# Designing a minibinder for an Aureispira SET domain protein

The surface this minibinder covers is made of strands, short helical stretches and loops, with aromatic side chains lying among acidic ones. It belongs to a SET domain-containing protein from an unclassified Aureispira, and the sequence shown may be one domain of that protein.

Target sequence: MSQQIPHIFVAHSTLHGQGVFTGAKINAGSIIEICPILYLPKNDIVALQTTIINDYYFEWGTNLDAGALALGYGSIYNHSFKPNAYYNVDMENNTLSIYALRTITPGDEITINYNGDPEDDSPLWFESK

The 63-residue binder lays a long N-terminal loop across this surface, with three helices behind it.

Starting binder: EIKLYFAYPSRGGESYFKKKLKEYKENGEYDKAEEYLREKVERFNKYGNKVSYESLKEVFDKL

Predicted structure:
């Protein structure tokens, strides 16, 4: 299943490259997007290390040694340690879903915490702005 | 059947979760690893991921 609410869009982000933004208010707790994933077997991850896809997939699978490219806008959401959204995964149905953590104002960038927990301040494994 | 887990964006590297677990294993700090895993179970499930201690322990065991 896939779903994307109206009025979200991709644009240049001051955080990183492109980001996902909203043109309309999004209420706390509401679903923003249900992203189907493209599953990347372990051997594909090795082959993709020299490509731009290496920057966009999620660690995936029961041992976190496979990957998933989240479709829709799922691989474009940027990180924040003070996010306005969170994500979860459903590996039985191969989806990654984005939810509003709090009310999101029109014009705001929608951000998640890449540690999988909106309150986790663990350091990232990459440089962020 | 694939159990439900959580996921991390790669952004060209390995998640802090896996790095920390590898560190605990290399240092023989199994009590710290268990505490970390149990904390993660609570945190991930709070946000709609359906993980168990056993599922995260399996990741640790195979690192």
């Amino acid at each position: 299943m896939s779903q994307q609410i109206p009025h979200i869009f991709v644009a240049h982000s001051t955080l990183h490259g492109q980001g996902v933004f909203t043109g309309a208010k999004i209420n706390a707790g509401s679903i923003i997007e249900i992203c189907p994933i493209l599953y990347l077997p372990k051997n594909d991850i090795v082959a993709l290390q020299t490509t731009i896809i290496n920057d966009y997939y999620f660690e995936w699978g029961t041992n976190l040694d496979a990957g998933a490219l989240a479709l829709g806008y799922g691989s474009i959401y940027n990180h924040s340690f003070k996010p306005n959204a969170y994500y979860n995964v459903d590996m039985e149905n191969n989806t990654l879903s984005i939810y509003a953590l709090r009310t999101i104002t029109p014009g705001d960038e929608i951000t998640i915490n890449y540690n999988g927990d909106p309150e986790d301040d663990s350091p990232l494994w990459f440089e962020s702005k | 059947e694939i159990k439900l887990y959580f996921a991390y964006p790669s952004r060209g590297g390995e998640s802090y979760f896996k790095k920390k677990l590898k560190e605990y294993k290399e240092n023989g700090e199994y009590d710290k690893a268990e505490e970390y895993l149990r904390e993660k179970v609570e945190r991930f499930n709070k946000y709609g991921n359906k993980v168990s201690y056993e599922s995260l322990k399996e990741v640790f065991d195979k690192l």

All structures and outcomes here are predictions, with no experiment behind them. Each variant makes one substitution in the binder and is compared with the baseline, the best design so far.

## The long binding loop

Q: Binder S10 rests against target Y57 and hydrogen-bonds to the backbone of N54 and Y57. What does S to A at position 10 do?

A: Predicted affinity is about the same, and the baseline stays. Alanine loses the hydroxyl's bonds but keeps the packing and backbone pairing with Y57, which suggests that the hydroxyl is dispensable.

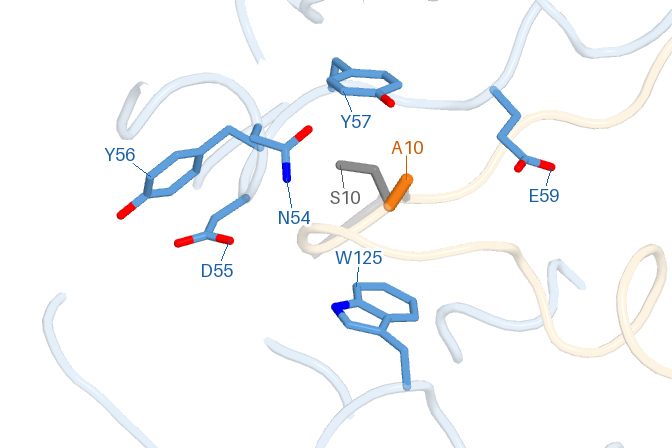
S to A at position 10, with the old side chain gray, the new one orange, and target residues including N54 and Y57 blue. In every panel, a dashed line is a polar contact in that particular model; only those that persist from model to model count as bonds in the text.

Q: Binder Y8 pairs its backbone with target E59 and touches L64, N115 and W125. How does Y to F at position 8 fare?

A: It gives a predicted gain and becomes the baseline. Phenylalanine keeps the backbone pairing and trades contact with W125 for packing against E59, while binder F6 shifts from target L64 to G116. The ring may settle better without a polar tip.

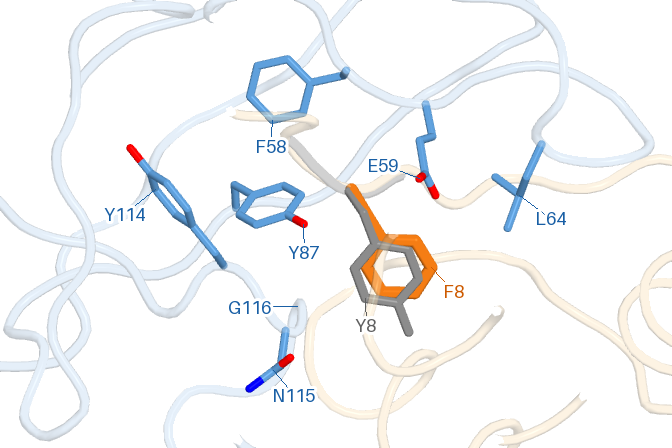
Y to F at position 8, among target E59, L64, N115 and G116.

Q: Binder P9 sits against target F58 and Y114. What follows from P to W at position 9?

A: This is expected to reduce affinity. Tryptophan touches target F58 and Y87 but leaves Y114, and binder S10 loses its side-chain hydrogen bonds. Compact, rigid proline probably holds this stretch in shape.

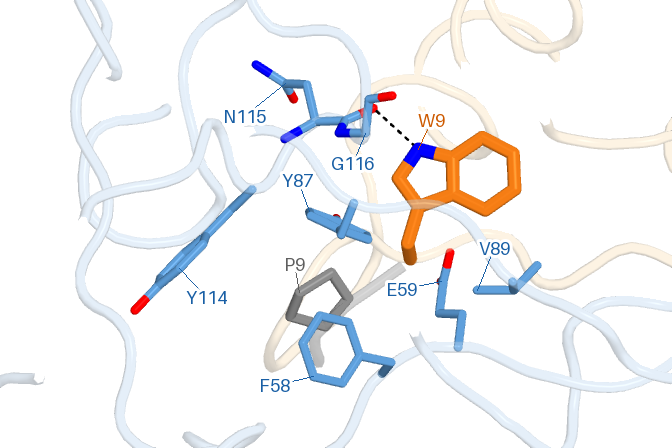
P to W at position 9, with the old binder laid onto the new pose, near target F58, Y87 and Y114.

## Charged side chains of helix 2 and the loop

Q: Binder R43, in helix 2, forms salt bridges with target D117 and E119. What about R to W at position 43?

A: The predicted loss is large. Tryptophan lies against the same acidic residues but cannot pair with their charges, so contact alone seems insufficient here.

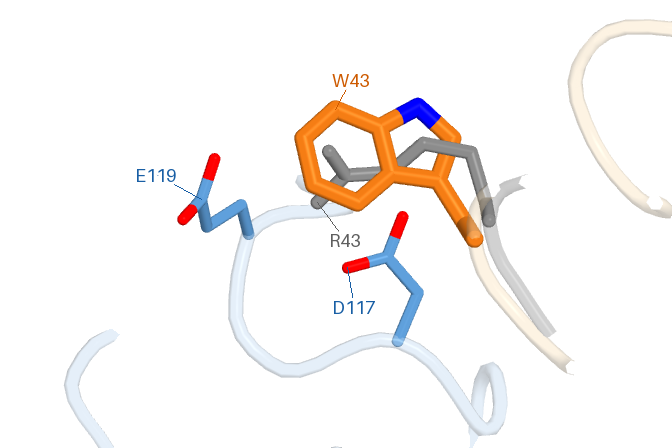
R to W at position 43, beside target D117 and E119.

Q: In the loop, binder R11 lies among target Y56, Y114, W125 and F126, hydrogen-bonding to Y114 and the D55 backbone. What does R to I at position 11 bring?

A: The variant is less likely to bind, by the model. Isoleucine retains much of the aromatic packing, and its backbone bonds to W125, but it loses Y56 and arginine's hydrogen bonds. The site apparently rewards a long side chain with a polar end.

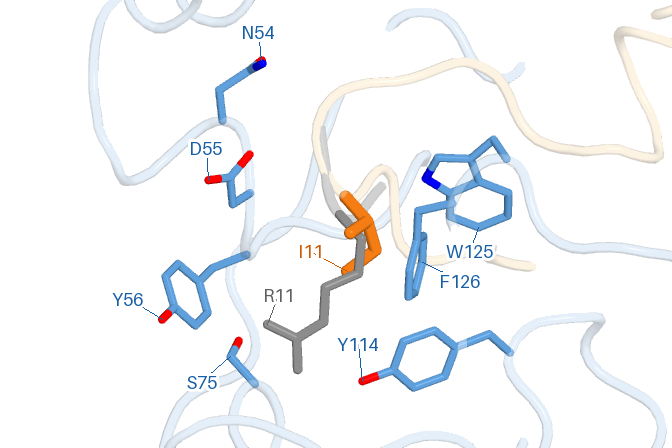
R to I at position 11, among target D55, Y56, Y114, W125 and F126.

Q: Binder K40, in helix 2, makes a salt bridge with target D120. How does H compare, in K to H at position 40?

A: Affinity is expected to fall sharply. Histidine, shorter and mostly neutral, finds no lasting contact, and binder R43 loses its bridge to target E119. Lysine may help hold the helix against this acidic loop.

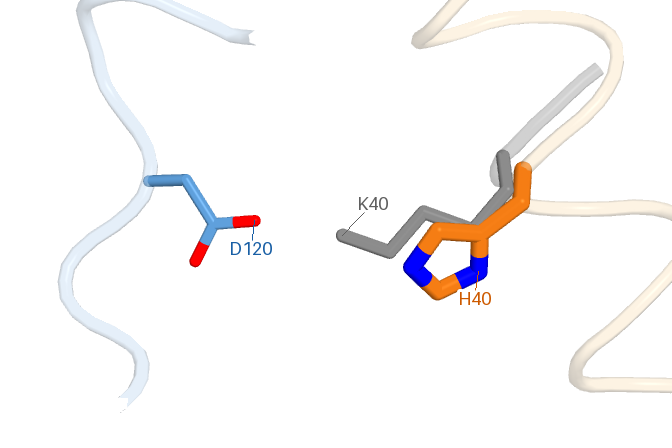
K to H at position 40, with target D120.

## Helix 3 and the periphery

Q: Binder E58, in helix 3, only grazes target N63. What happens with E to L at position 58?

A: It is expected to enhance affinity, and L58 joins F8 in the baseline. Leucine merely brushes target T62 and N63, while elsewhere binder K18 gains a salt bridge to target E59 and binder F44 meets target G116. The benefit may be indirect, since leucine's own contacts hardly explain it.

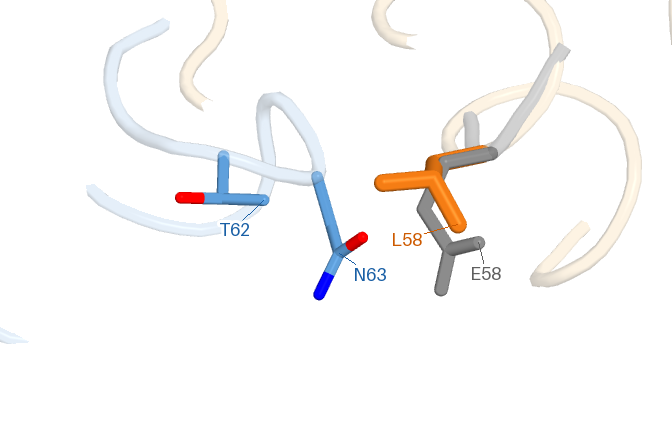
E to L at position 58, near target T62 and N63.

Q: Binder N49, in the loop after helix 2, touches target N88 and hydrogen-bonds to the V89 backbone. What is the effect of N to Q at position 49?

A: A large predicted loss follows. Glutamine keeps those contacts, but others rearrange: helix 2 gains bonds to target E119, while binder L4, F8 and R11 lose interactions. The extra length may displace the binder, though the cause is uncertain.

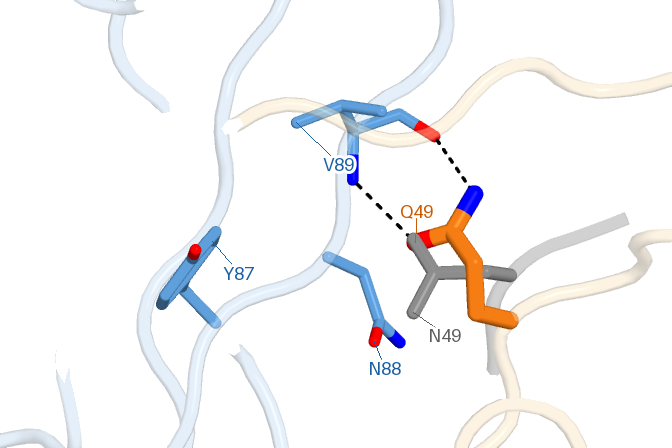
N to Q at position 49, beside target Y87, N88 and V89.

Q: Binder E26, in helix 1, has no consistent contact with the target. What comes of E to K at position 26?

A: The prediction is essentially unchanged, and the baseline keeps glutamate. Lysine makes no contact either, so this charge is probably too distant to matter.

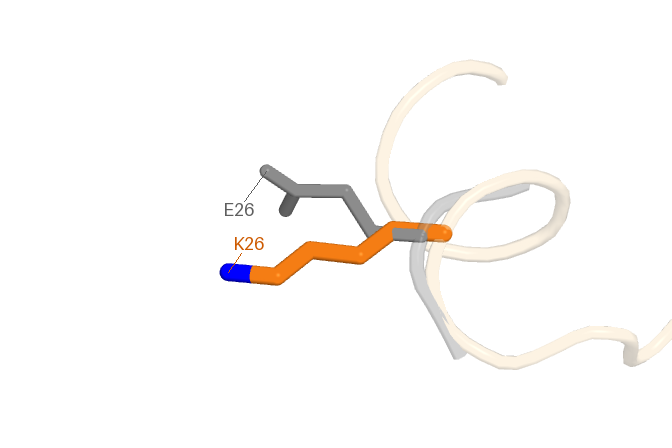
E to K at position 26, with no target residue close enough to be drawn.

## The N-terminal loop and helix 1

Q: Binder F8 nestles against target E59, L64 and N115. How does F to M at position 8 turn out?

A: The model predicts a loss. Methionine preserves the backbone pairing and the N115 contact but stops packing against E59 and L64. A flat, nonpolar ring seems to fit better than either a flexible chain or tyrosine.

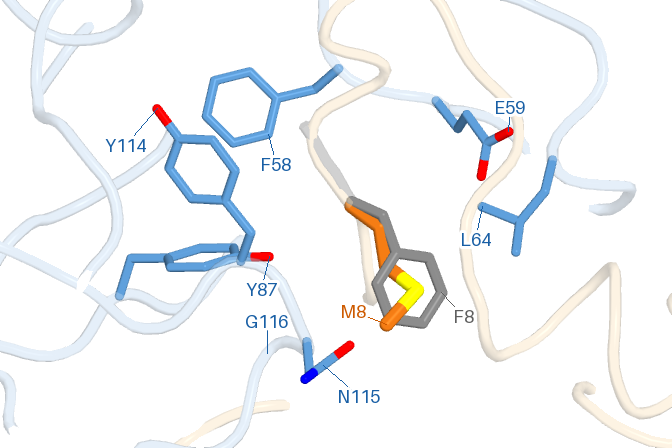
F to M at position 8, among target E59, L64 and N115.

Q: Binder K19, in helix 1, has no stable partner on the target. What does K to R at position 19 do?

A: Expected affinity holds about level, so lysine stays. Arginine reaches target W125 and bonds to the P123 backbone, but binder K18 loses its bridge to target E59. These changes may cancel.

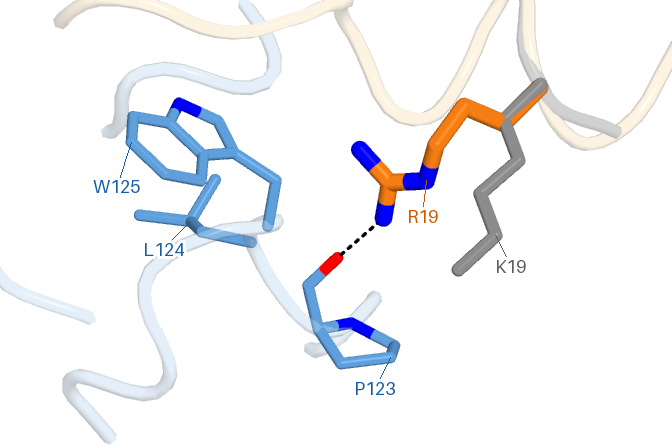
K to R at position 19, near target P123, L124 and W125.

Q: In the baseline, binder L4 leans on target T62 and L64. What results from L to K at position 4?

A: Binding becomes less likely, by the model. Lysine moves to target D90 and E92, forming a salt bridge with D90, while binder R11 loses its hold on target W125. The new charge pair apparently cannot repay the lost packing.

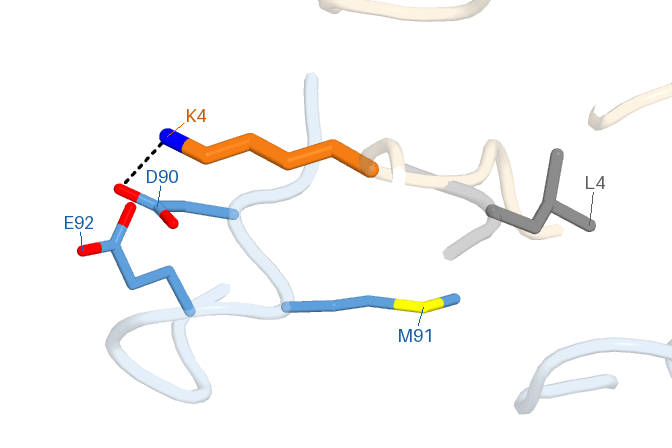
L to K at position 4, with the old binder laid onto the new pose, near target D90, M91 and E92.

Q: Binder Y16, in helix 1, covers target S122 and P123. What about Y to R at position 16?

A: This is expected to reduce affinity greatly. Arginine hydrogen-bonds to the P123 backbone but gives up the packing. Aromatic rings often stack well on proline, and that is plausibly what goes missing.

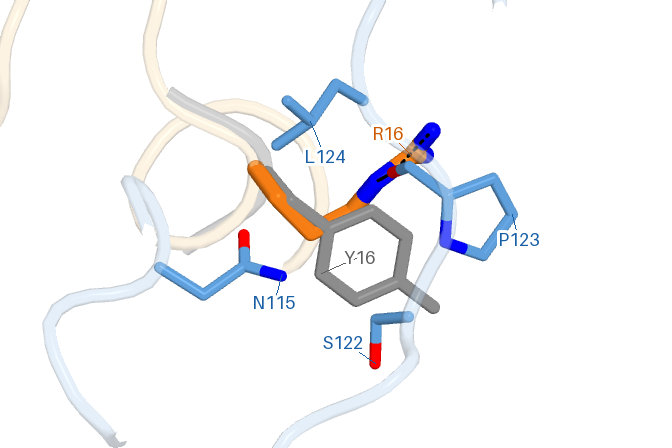
Y to R at position 16, beside target S122 and P123.

Q: Binder I2 makes only glancing contact with target T62. How does I to D at position 2 fare?

A: The result is a predicted loss. Aspartate has no lasting partner, and binder F44 parts from target G116. Added negative charge may be unwelcome near an acidic surface, but the contacts give no clear explanation.

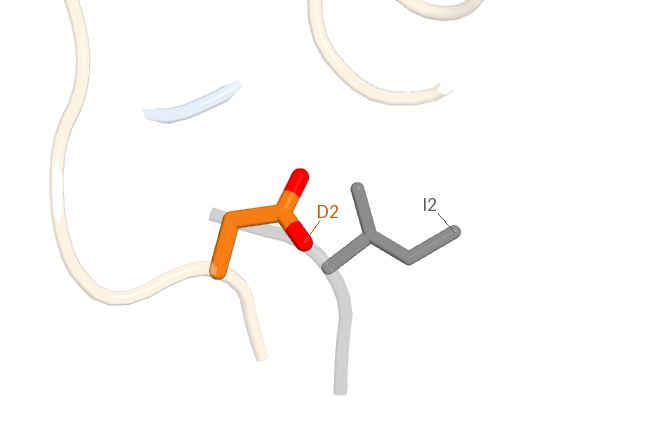
I to D at position 2, with no target residue near enough to be drawn.

Q: With binder L4 resting on target T62 and L64, what does L to V at position 4 bring?

A: Modelled affinity drops. Valine keeps T62 but loses L64, and the bridge from binder K18 to target E59 disappears. Valine is probably too short to span the patch.

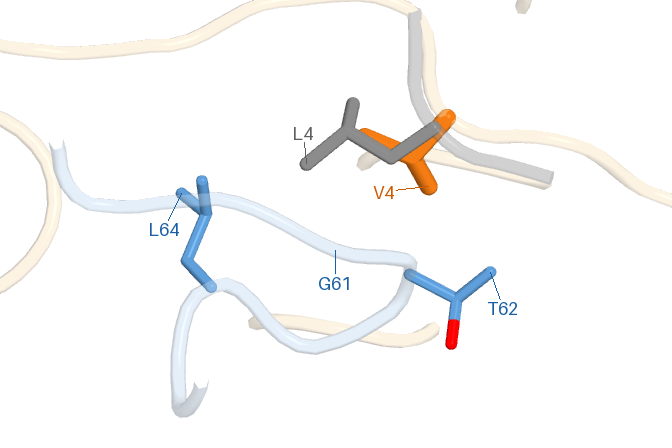
L to V at position 4, near target G61, T62 and L64.

## The target loops around D117 and T62

Q: Binder R43 still pairs with target D117 and E119 in the baseline carrying L58. What does R to W at position 43 do in this setting?

A: Again the predicted loss is large. Packing replaces the salt bridges, and binder K18 also loses its bridge to target E59. The repeat supports the inference that this position needs positive charge.

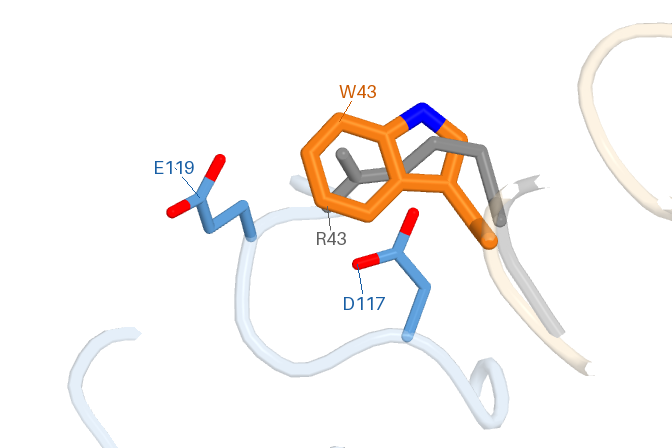
R to W at position 43, with target D117 and E119.

Q: Binder L4 contacts target T62 and L64. What follows from L to I at position 4?

A: The variant is expected to bind more weakly. Isoleucine leaves both residues for target M91, and binder F8 and K18 lose side-chain interactions with target E59. Taken with lysine and valine, this suggests that leucine's shape matters beyond its hydrophobicity.

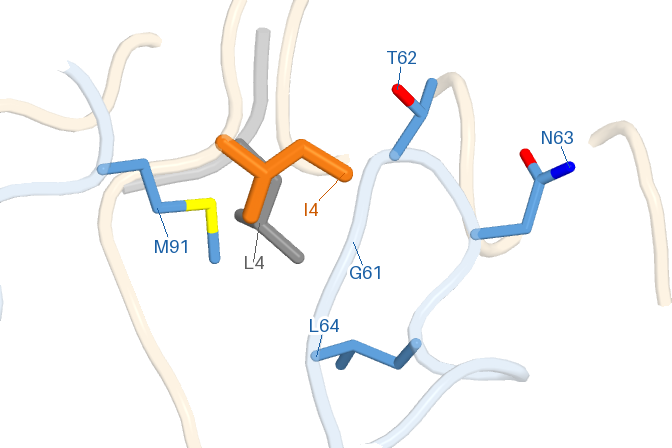
L to I at position 4, among target T62, L64 and M91.

## The whole interface

The best design carries Y to F at position 8 and E to L at position 58. By the model, it is more likely to bind than the starting design, and its interface is predicted with confidence.

Final binder: EIKLYFAFPSRGGESYFKKKLKEYKENGEYDKAEEYLREKVERFNKYGNKVSYESLKLVFDKL

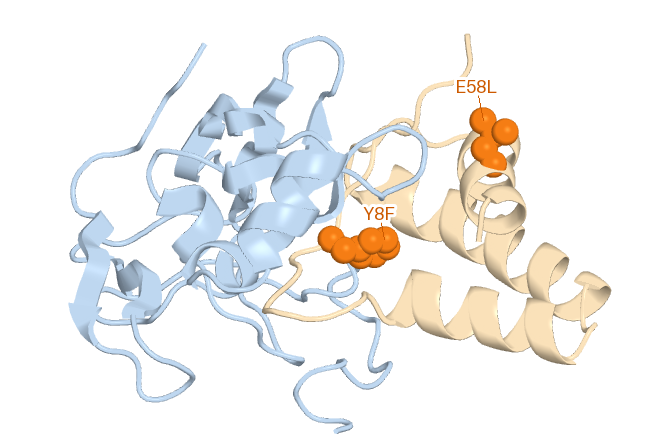
The final complex, with the target pale blue, the binder pale orange, and side chains that differ from the start as orange spheres.

Along the binder's long loop, the predictions favor closely fitting side chains: leucine at 4 against target T62 and L64, phenylalanine at 8, proline at 9, and arginine at 11 to combine aromatic packing with hydrogen bonds. Beyond the loop, they favor an aromatic ring at 16 over target P123, asparagine at 49, and leucine over glutamate at 58. Long, positively charged side chains at 40 and 43 suit target D117, E119 and D120.

Binder positions 10, 19 and 26 tolerate the substitutions tried. The changes most worth avoiding, by the model, are removing the charge at 40 or 43, replacing the ring at 16 with arginine, and lengthening the side chain at 49.